Researcher: The target is coenzyme PQQ synthesis protein D (PqqD) from Victivallales: MKVNPEIILREEFDGSAFLFNPDDGQIFGLNPTAKFIWKSLARDETPEQILAGLAEHSASPLPPEAEKDLNDFLLQLQDKGYLSRN

The starting nanobody is: QVQLQESGGGLVQPGGSLRLSCAASGFTLGDYLMSWVRQAPGEGREWVSYIFPRSDDSYYADSVKGRFTIARDNVKNTLYLLMDSLKSDDTAVYYCARYDKPRSGRFQGDEFAVWGQGTQVTVSS

Computed backbone of the complex, before any changes:
Amino acid sequence: MKVNPEIILREEFDGSAFLFNPDDGQIFGLNPTAKFIWKSLARDETPEQILAGLAEHSASPLPPEAEKDLNDFLLQLQDKGYLSRN
Amino acid sequence: QVQLQESGGGLVQPGGSLRLSCAASGFTLGDYLMSWVRQAPGEGREWVSYIFPRSDDSYYADSVKGRFTIARDNVKNTLYLLMDSLKSDDTAVYYCARYDKPRSGRFQGDEFAVWGQGTQVTVSS
């Protein structure tokens, strides 16, 4: 999996971000957790590494659904063209 | 109530210029990602430009780059689209829109939830 290099990440002061594709005008809002995931993907981290990073940076244990939610989010990014398919 | 109202459209000859306005009420325009989007007859909506919150950072579709300029006047709470070198392919209804940040789910909100009524731009010889 690789991030699409044409996607522009714009971070906001409130901890959120936008992903923007200038080729087709797609815009995709990221809450702070999603921003962390995107930055991890841009560093070529695996889903296992991303889950470990989420757990390390969380004040609470991750919910039992965290791995499924992460995988669903990665599929959404792939479907929208932000992330390459395997 | 949150509202957007476009104005400034009209009939213009090829090579002409227009300035579209989008008056915002009920919110501070500079706090949001704002967009111009257009729809030609029988076509889907096409994004034209974005301007990012609290900045002058803006992006344009390739079809309008170098000819159109998005701008914001925070005093008047108004978004502008300055259109130069107009072509027949620019004929469309032009809308301004506000992006709402995600509130439901973990990762995505609606793309654009607040829209104006649109203003018609017609470029013909």

Modeller: All structures and binding outcomes here are computed, with no experiment behind them.

Researcher: Numbering each chain sequentially, the first step changes the binder's phenylalanine 107 to tyrosine and phenylalanine 112 to isoleucine. Is binding stronger or weaker?

Modeller: Neither; it is predicted to be about on par with the start, which remains our reference, the best design so far. Both positions are in CDR3. Tyr107 stays against the target's helices, giving up Ala34 and adding Leu54, Ala66 and Leu70, while Ile112 loses target Ile27. A gain may offset a loss, but the pair doesn't separate them.

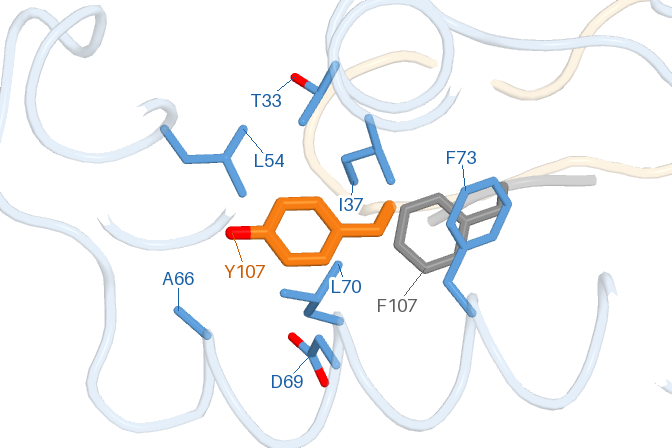
Phenylalanine 107 (gray) to tyrosine (orange), with target residues including Thr33, Ile37 and Phe73 in blue and the old binder overlaid on the new pose. These views use one predicted model apiece and draw its polar contacts as dashes; the discussion ignores those that don't recur across predictions.

Researcher: Should aspartate 57 to arginine go into affinity maturation?

Modeller: No; it seems to undermine predicted binding. Asp57 in CDR2 forms a salt bridge with target Arg10. The variant has no reliable pose, but putting one positive charge beside another plausibly turns attraction into repulsion.

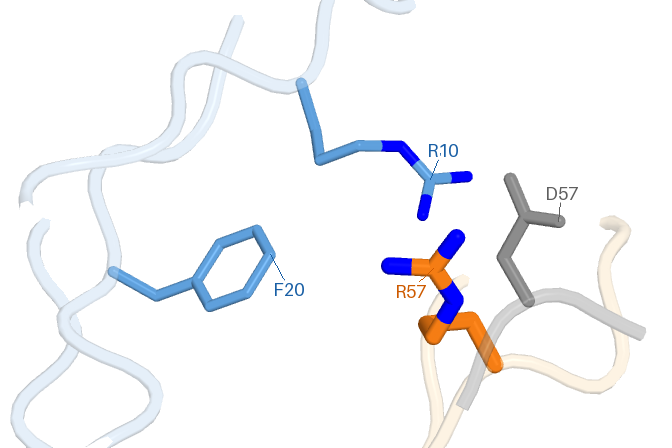
Aspartate 57 to arginine, with target Arg10 and Phe20.

Researcher: Would you keep or drop serine 104 to aspartate?

Modeller: Keep it; modelled binding improves, and this becomes the reference. Ser104 in CDR3 has no stable contact, whereas Asp104 grazes target Asn31 and Pro32, where a helix begins. Negative charge often suits a helix's amino end, though such light contact only suggests that explanation.

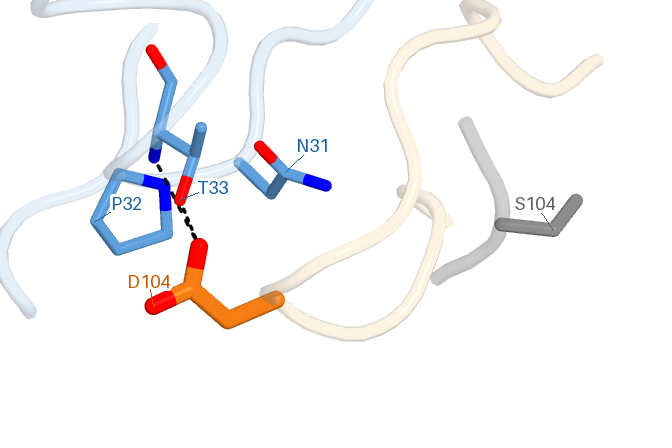
Serine 104 to aspartate, overlaid near target Asn31, Pro32 and Thr33.

Researcher: Would glycine 109 to aspartate disrupt binding?

Modeller: No, computed binding looks undisturbed, and the reference stands. This CDR3 glycine lightly touches target Phe28 and Gly29. Aspartate brushes target Phe28, Gln76 and Lys80, without forming a salt bridge to the lysine.

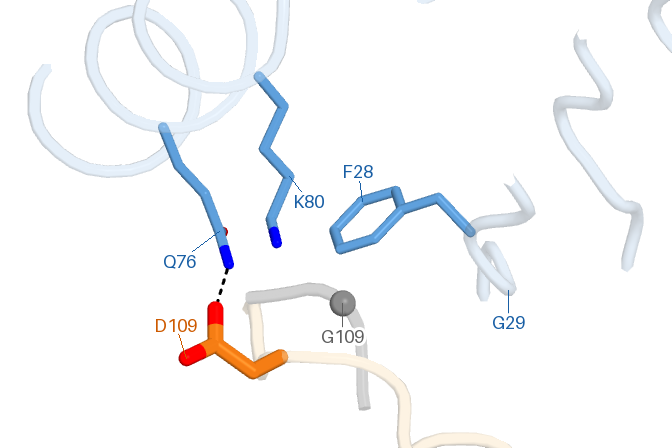
Glycine 109 to aspartate, with target Phe28, Gly29, Gln76 and Lys80.

Researcher: Does aspartate 57 to alanine give a stronger or weaker binder than the reference?

Modeller: Weaker, by prediction. Alanine hardly reaches target Arg10 and cannot form the salt bridge; binder Phe112 also loses target Ile27. Since both neutral and positive replacements fare worse, the negative charge itself probably matters.

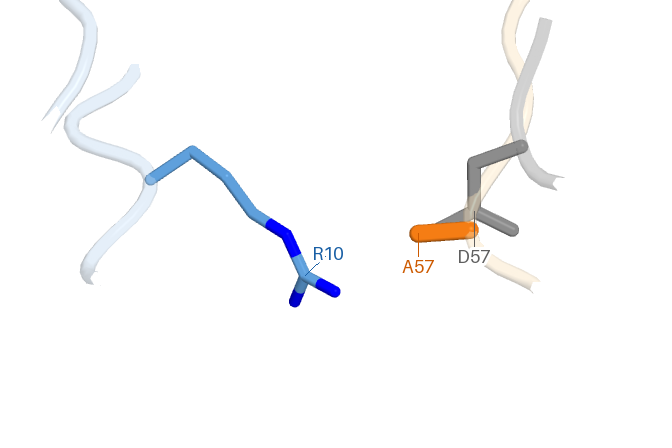
Aspartate 57 to alanine, beside target Arg10.

Researcher: Does arginine 103 to serine belong in the maturation round?

Modeller: It's optional; predicted binding seems unaffected, so the reference retains arginine. This CDR3 residue only skims target Asn31, and serine makes no lasting contact, so there is apparently little to lose.

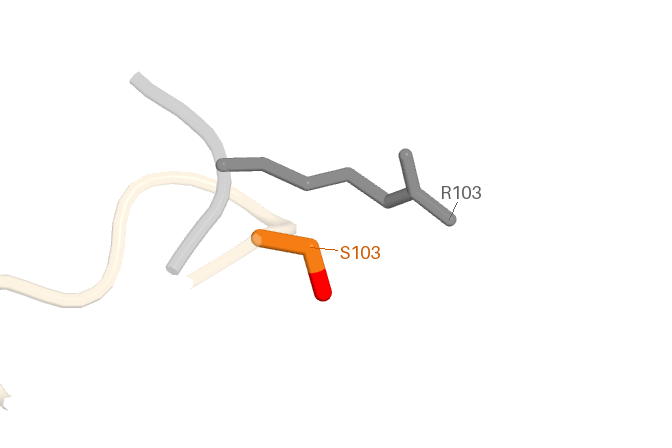
Arginine 103 to serine, with no target residue near enough to draw.

Researcher: Would you keep tyrosine 99 to leucine together with aspartate 110 to glycine?

Modeller: Keep them; binding is expected to improve, and both CDR3 substitutions enter the reference. Tyr99 lies against target Phe18, Ile27 and Gly29 and hydrogen-bonds to the Gly29 backbone, while Leu99 holds only Phe18. However, Gly110 makes a backbone-to-backbone hydrogen bond with target Gly29, which Asp110 merely grazed. Binder Glu111 gains a salt bridge to target Lys80, and binder Phe107 reaches target Leu54, although some CDR2 contacts go. Glycine's flexibility may let the loop settle against the target strand, but neither substitution can be credited alone.

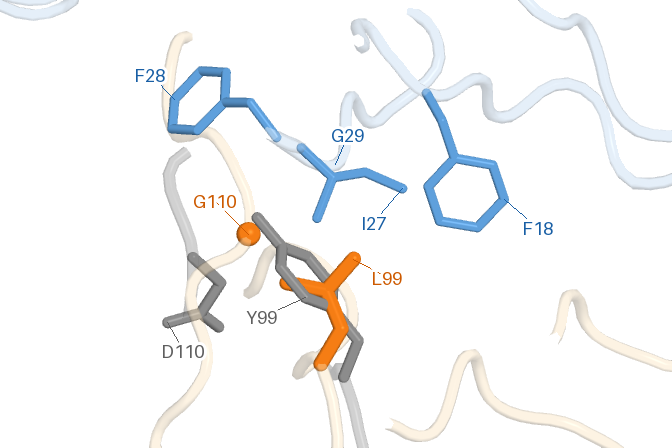
Tyrosine 99 to leucine and aspartate 110 to glycine, with target Phe18, Ile27, Phe28 and Gly29.

Researcher: Would phenylalanine 52 to aspartate disrupt binding?

Modeller: Yes, predicted binding is severely disrupted. Phe52 in CDR2 covers Arg10, Phe18, Phe20 and Ile27 on the target's strands, and with aspartate the binder cannot be placed with confidence. A short, charged side chain is presumably a poor cover for this largely hydrophobic patch, even with an arginine nearby.

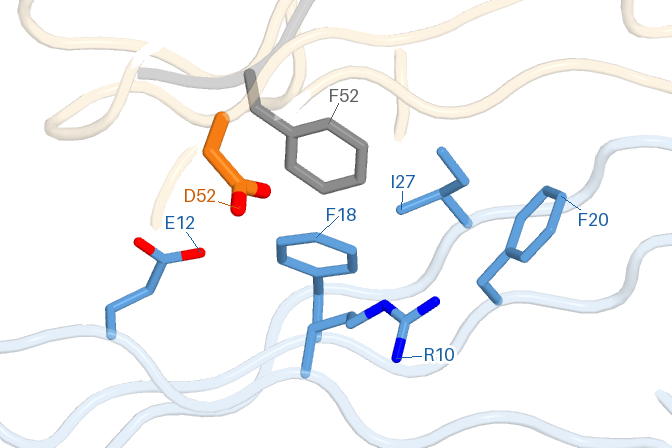
Phenylalanine 52 to aspartate, with target Arg10, Phe18, Phe20 and Ile27.

Researcher: Is the binder stronger or weaker after changing leucine 33 to methionine?

Modeller: Much weaker in the predictions. Either residue at this CDR1 position contacts target Phe18 and Ile27. Elsewhere, binder Phe52 loses target Phe20 and Ile27, and binder Tyr59 loses target Pro22, though binder Tyr50 regains a hydrogen bond to the target's Gly25 backbone. The longer methionine may unsettle its neighbours, but its own contacts don't explain so large a drop.

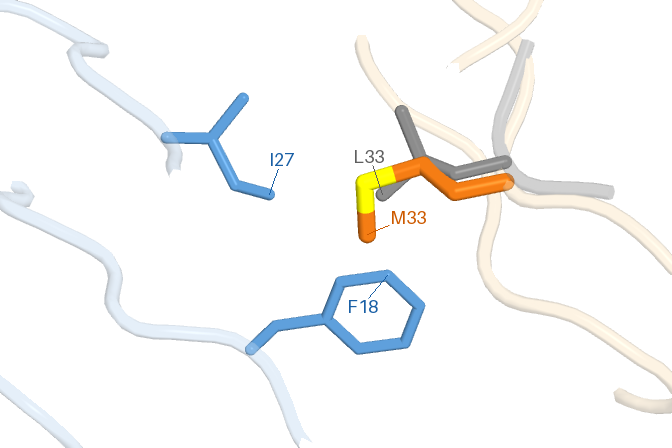
Leucine 33 to methionine, with target Phe18 and Ile27.

Researcher: Should tyrosine 50 to phenylalanine and serine 55 to lysine go forward for maturation?

Modeller: No; this CDR2 pair seems to weaken modelled binding. Phe50 keeps target Gly25 and Ile27 and adds target Phe20, which binder Phe52 loses. Lys55 grazes target Arg10, as serine did, and also target Phe13. Charge repulsion or rearranged aromatic packing could be responsible; neither is tested alone.

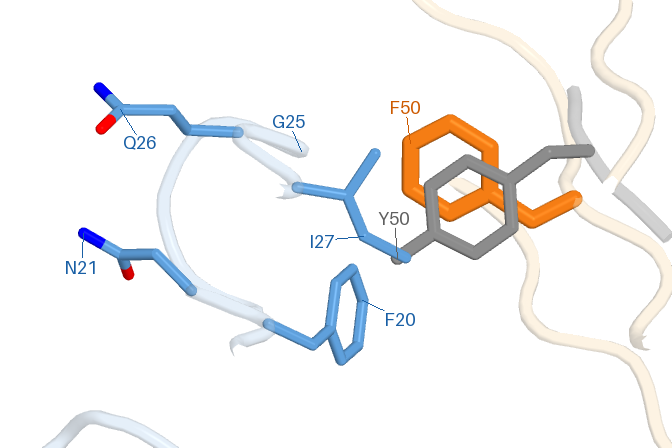
Tyrosine 50 to phenylalanine, with target Phe20, Gly25 and Ile27.

Researcher: Keep or drop phenylalanine 112 to glutamine?

Modeller: Drop it; computed binding suffers. Phe112 rests on target Ile27, while glutamine finds no steady partner, and binder Phe52 loses Ile27 too. Isoleucine at 112 also lost these contacts without an overall penalty, so hydrophobic character may matter more than the contact itself, or the accompanying Tyr107 may have compensated.

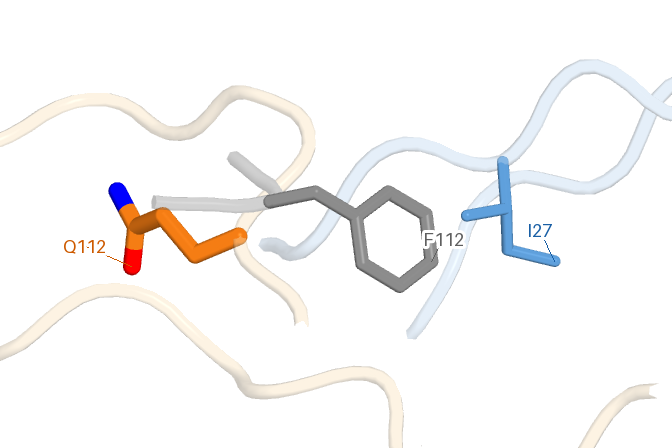
Phenylalanine 112 to glutamine, beside target Ile27.

Researcher: Would proline 102 to glutamate with arginine 106 to phenylalanine disturb binding?

Modeller: No, predicted binding holds, and the reference is unchanged. In CDR3, Glu102 gives up proline's contacts with target Leu30 and Asn31. Where Arg106 only brushed the target, Phe106 makes a backbone hydrogen bond to its Asn31 and lies against its Thr33, Ala34, Ile37, Asp69 and Phe73. The pose shifts, and binder Phe107 loses target Thr33 and Ile37, so the new ring seems partly to take over its neighbour's job.

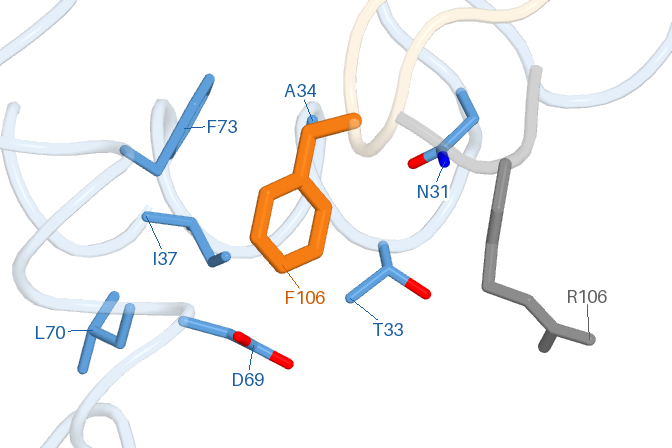
Arginine 106 to phenylalanine, overlaid near target Asn31, Thr33, Ile37 and Phe73.

Researcher: Does lysine 101 to leucine make binding stronger or weaker?

Modeller: Stronger, as modelled, making this the new reference. Lys101 in CDR3 scarcely meets target Asp14, whereas leucine settles against target Gly29 and Leu30. Binder Leu99 now reaches target Ile27, and binder Pro102 and Asp104 gain hydrogen bonds to target Asn31 and Thr33, respectively. A nonpolar side chain appears to seat the loop better, although binder Phe107 loses target Phe73.

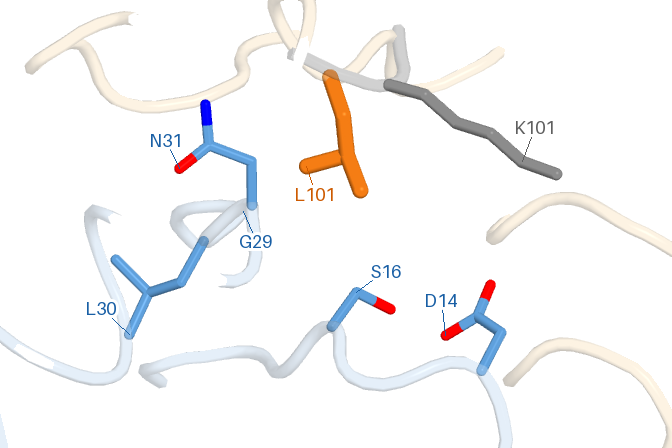
Lysine 101 to leucine, with target Asp14, Gly29 and Leu30.

Researcher: Should maturation include changing aspartate 104 back to serine?

Modeller: No; it seems to undermine predicted binding badly. Asp104 now rests against target Pro32 and hydrogen-bonds to both the backbone and side chain of target Thr33. Serine holds none of this, and the backbones of binder Pro102 and Gly105 lose hydrogen bonds too. This suggests that aspartate caps the target helix, satisfying an exposed backbone NH and anchoring the loop.

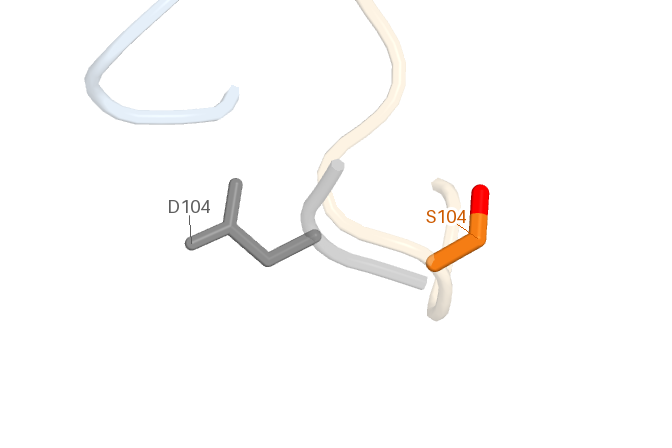
Aspartate 104 to serine, overlaid, with no target residue near enough to draw.

Researcher: And aspartate 104 to asparagine: keep or drop?

Modeller: Drop it; expected binding suffers, though less than with serine. Asparagine preserves the contacts with target Pro32 and Thr33, but binder Glu111 loses target Phe28 and its salt bridge to target Lys80. The local contacts don't explain the decline. A neutral amide may simply suit the helix's partially positive end less well.

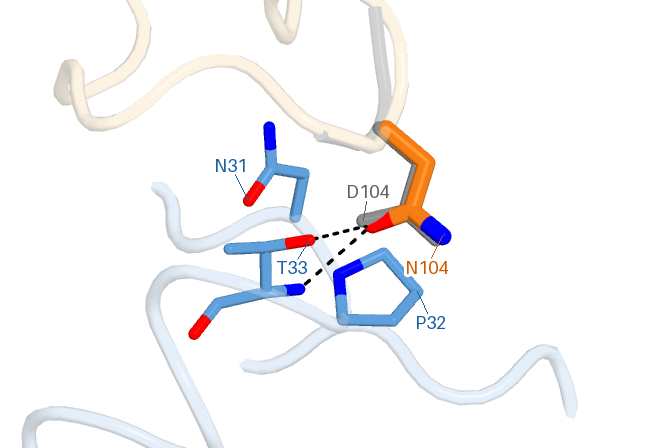
Aspartate 104 to asparagine, with target Asn31, Pro32 and Thr33.

Researcher: Would aspartate 100 to glutamate plus phenylalanine 107 to tyrosine disrupt binding?

Modeller: No, modelled binding looks much the same, and the reference stays. Neither acid at CDR3 position 100 steadily touches the target. Tyr107 keeps phenylalanine's contacts on the helices and adds target Phe73. As in the first step, either ring seems acceptable, though tyrosine is not tested alone.

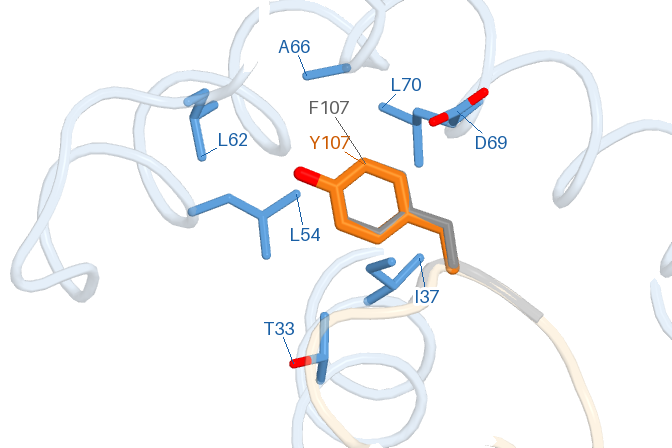
Phenylalanine 107 to tyrosine, with target Ile37, Leu54, Ala66 and Leu70.

Researcher: On the present reference, is glycine 109 to aspartate stronger or weaker?

Modeller: Far weaker, by prediction. Glycine lightly touches target Phe28, Gly29, Phe73 and Gln76. Aspartate presses against target Phe28 and forms a salt bridge with target Lys80, but binder Glu111 loses Phe28, and binder Pro102 loses its hydrogen bond to target Asn31. This substitution was tolerated before positions 99, 101 and 110 changed, so the remodelled loop may have less room for a side chain. A new salt bridge need not mean a better interface.

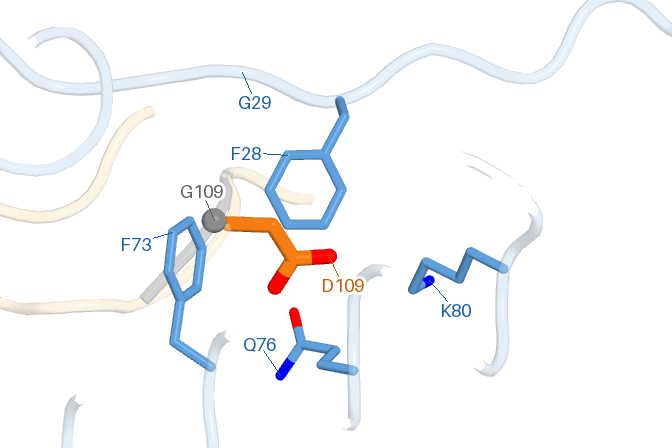
Glycine 109 to aspartate, with target Phe28, Phe73, Gln76 and Lys80.

Researcher: Which design is best overall?

Modeller: The one combining tyrosine 99 to leucine, lysine 101 to leucine, serine 104 to aspartate and aspartate 110 to glycine. It is predicted to bind far better than the start, with a confidently modelled interface: QVQLQESGGGLVQPGGSLRLSCAASGFTLGDYLMSWVRQAPGEGREWVSYIFPRSDDSYYADSVKGRFTIARDNVKNTLYLLMDSLKSDDTAVYYCARLDLPRDGRFQGGEFAVWGQGTQVTVSS

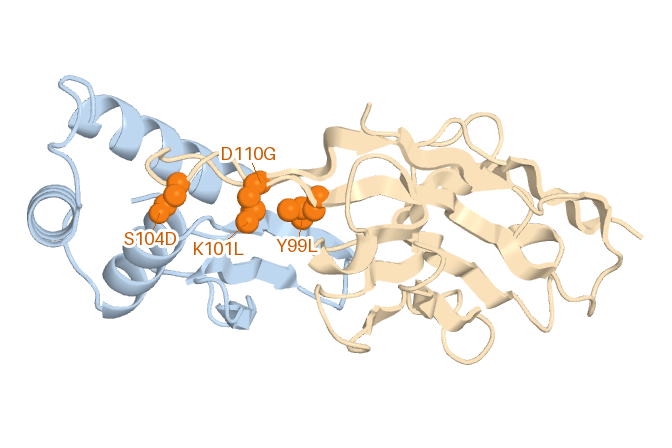
The final complex, with the target pale blue, the binder pale orange and side chains that differ from the start as orange spheres.

Researcher: What does this target want from a binder?

Modeller: The predictions favor hydrophobic cover over the target's Phe18, Phe20 and Ile27, supplied by binder leucines 33 and 99 and aromatic rings at 50, 52 and 112. Binder Leu101 extends that cover to target Gly29 and Leu30, and an aromatic at 107 sits against the helices. Acids are favored where they have specific partners: binder Asp57 with target Arg10, binder Asp104 with target Thr33, and probably binder Glu111 with target Lys80. Glycines at 109 and 110 suit the final loop, though the evidence for 110 is shared with Leu99.

They argue against removing the binder's negative charge at 57 or 104, and against aspartate at 52, glutamine at 112 or even the seemingly mild methionine at 33. As aspartate at 109 shows, a substitution tolerated once needs checking again after its neighbours change.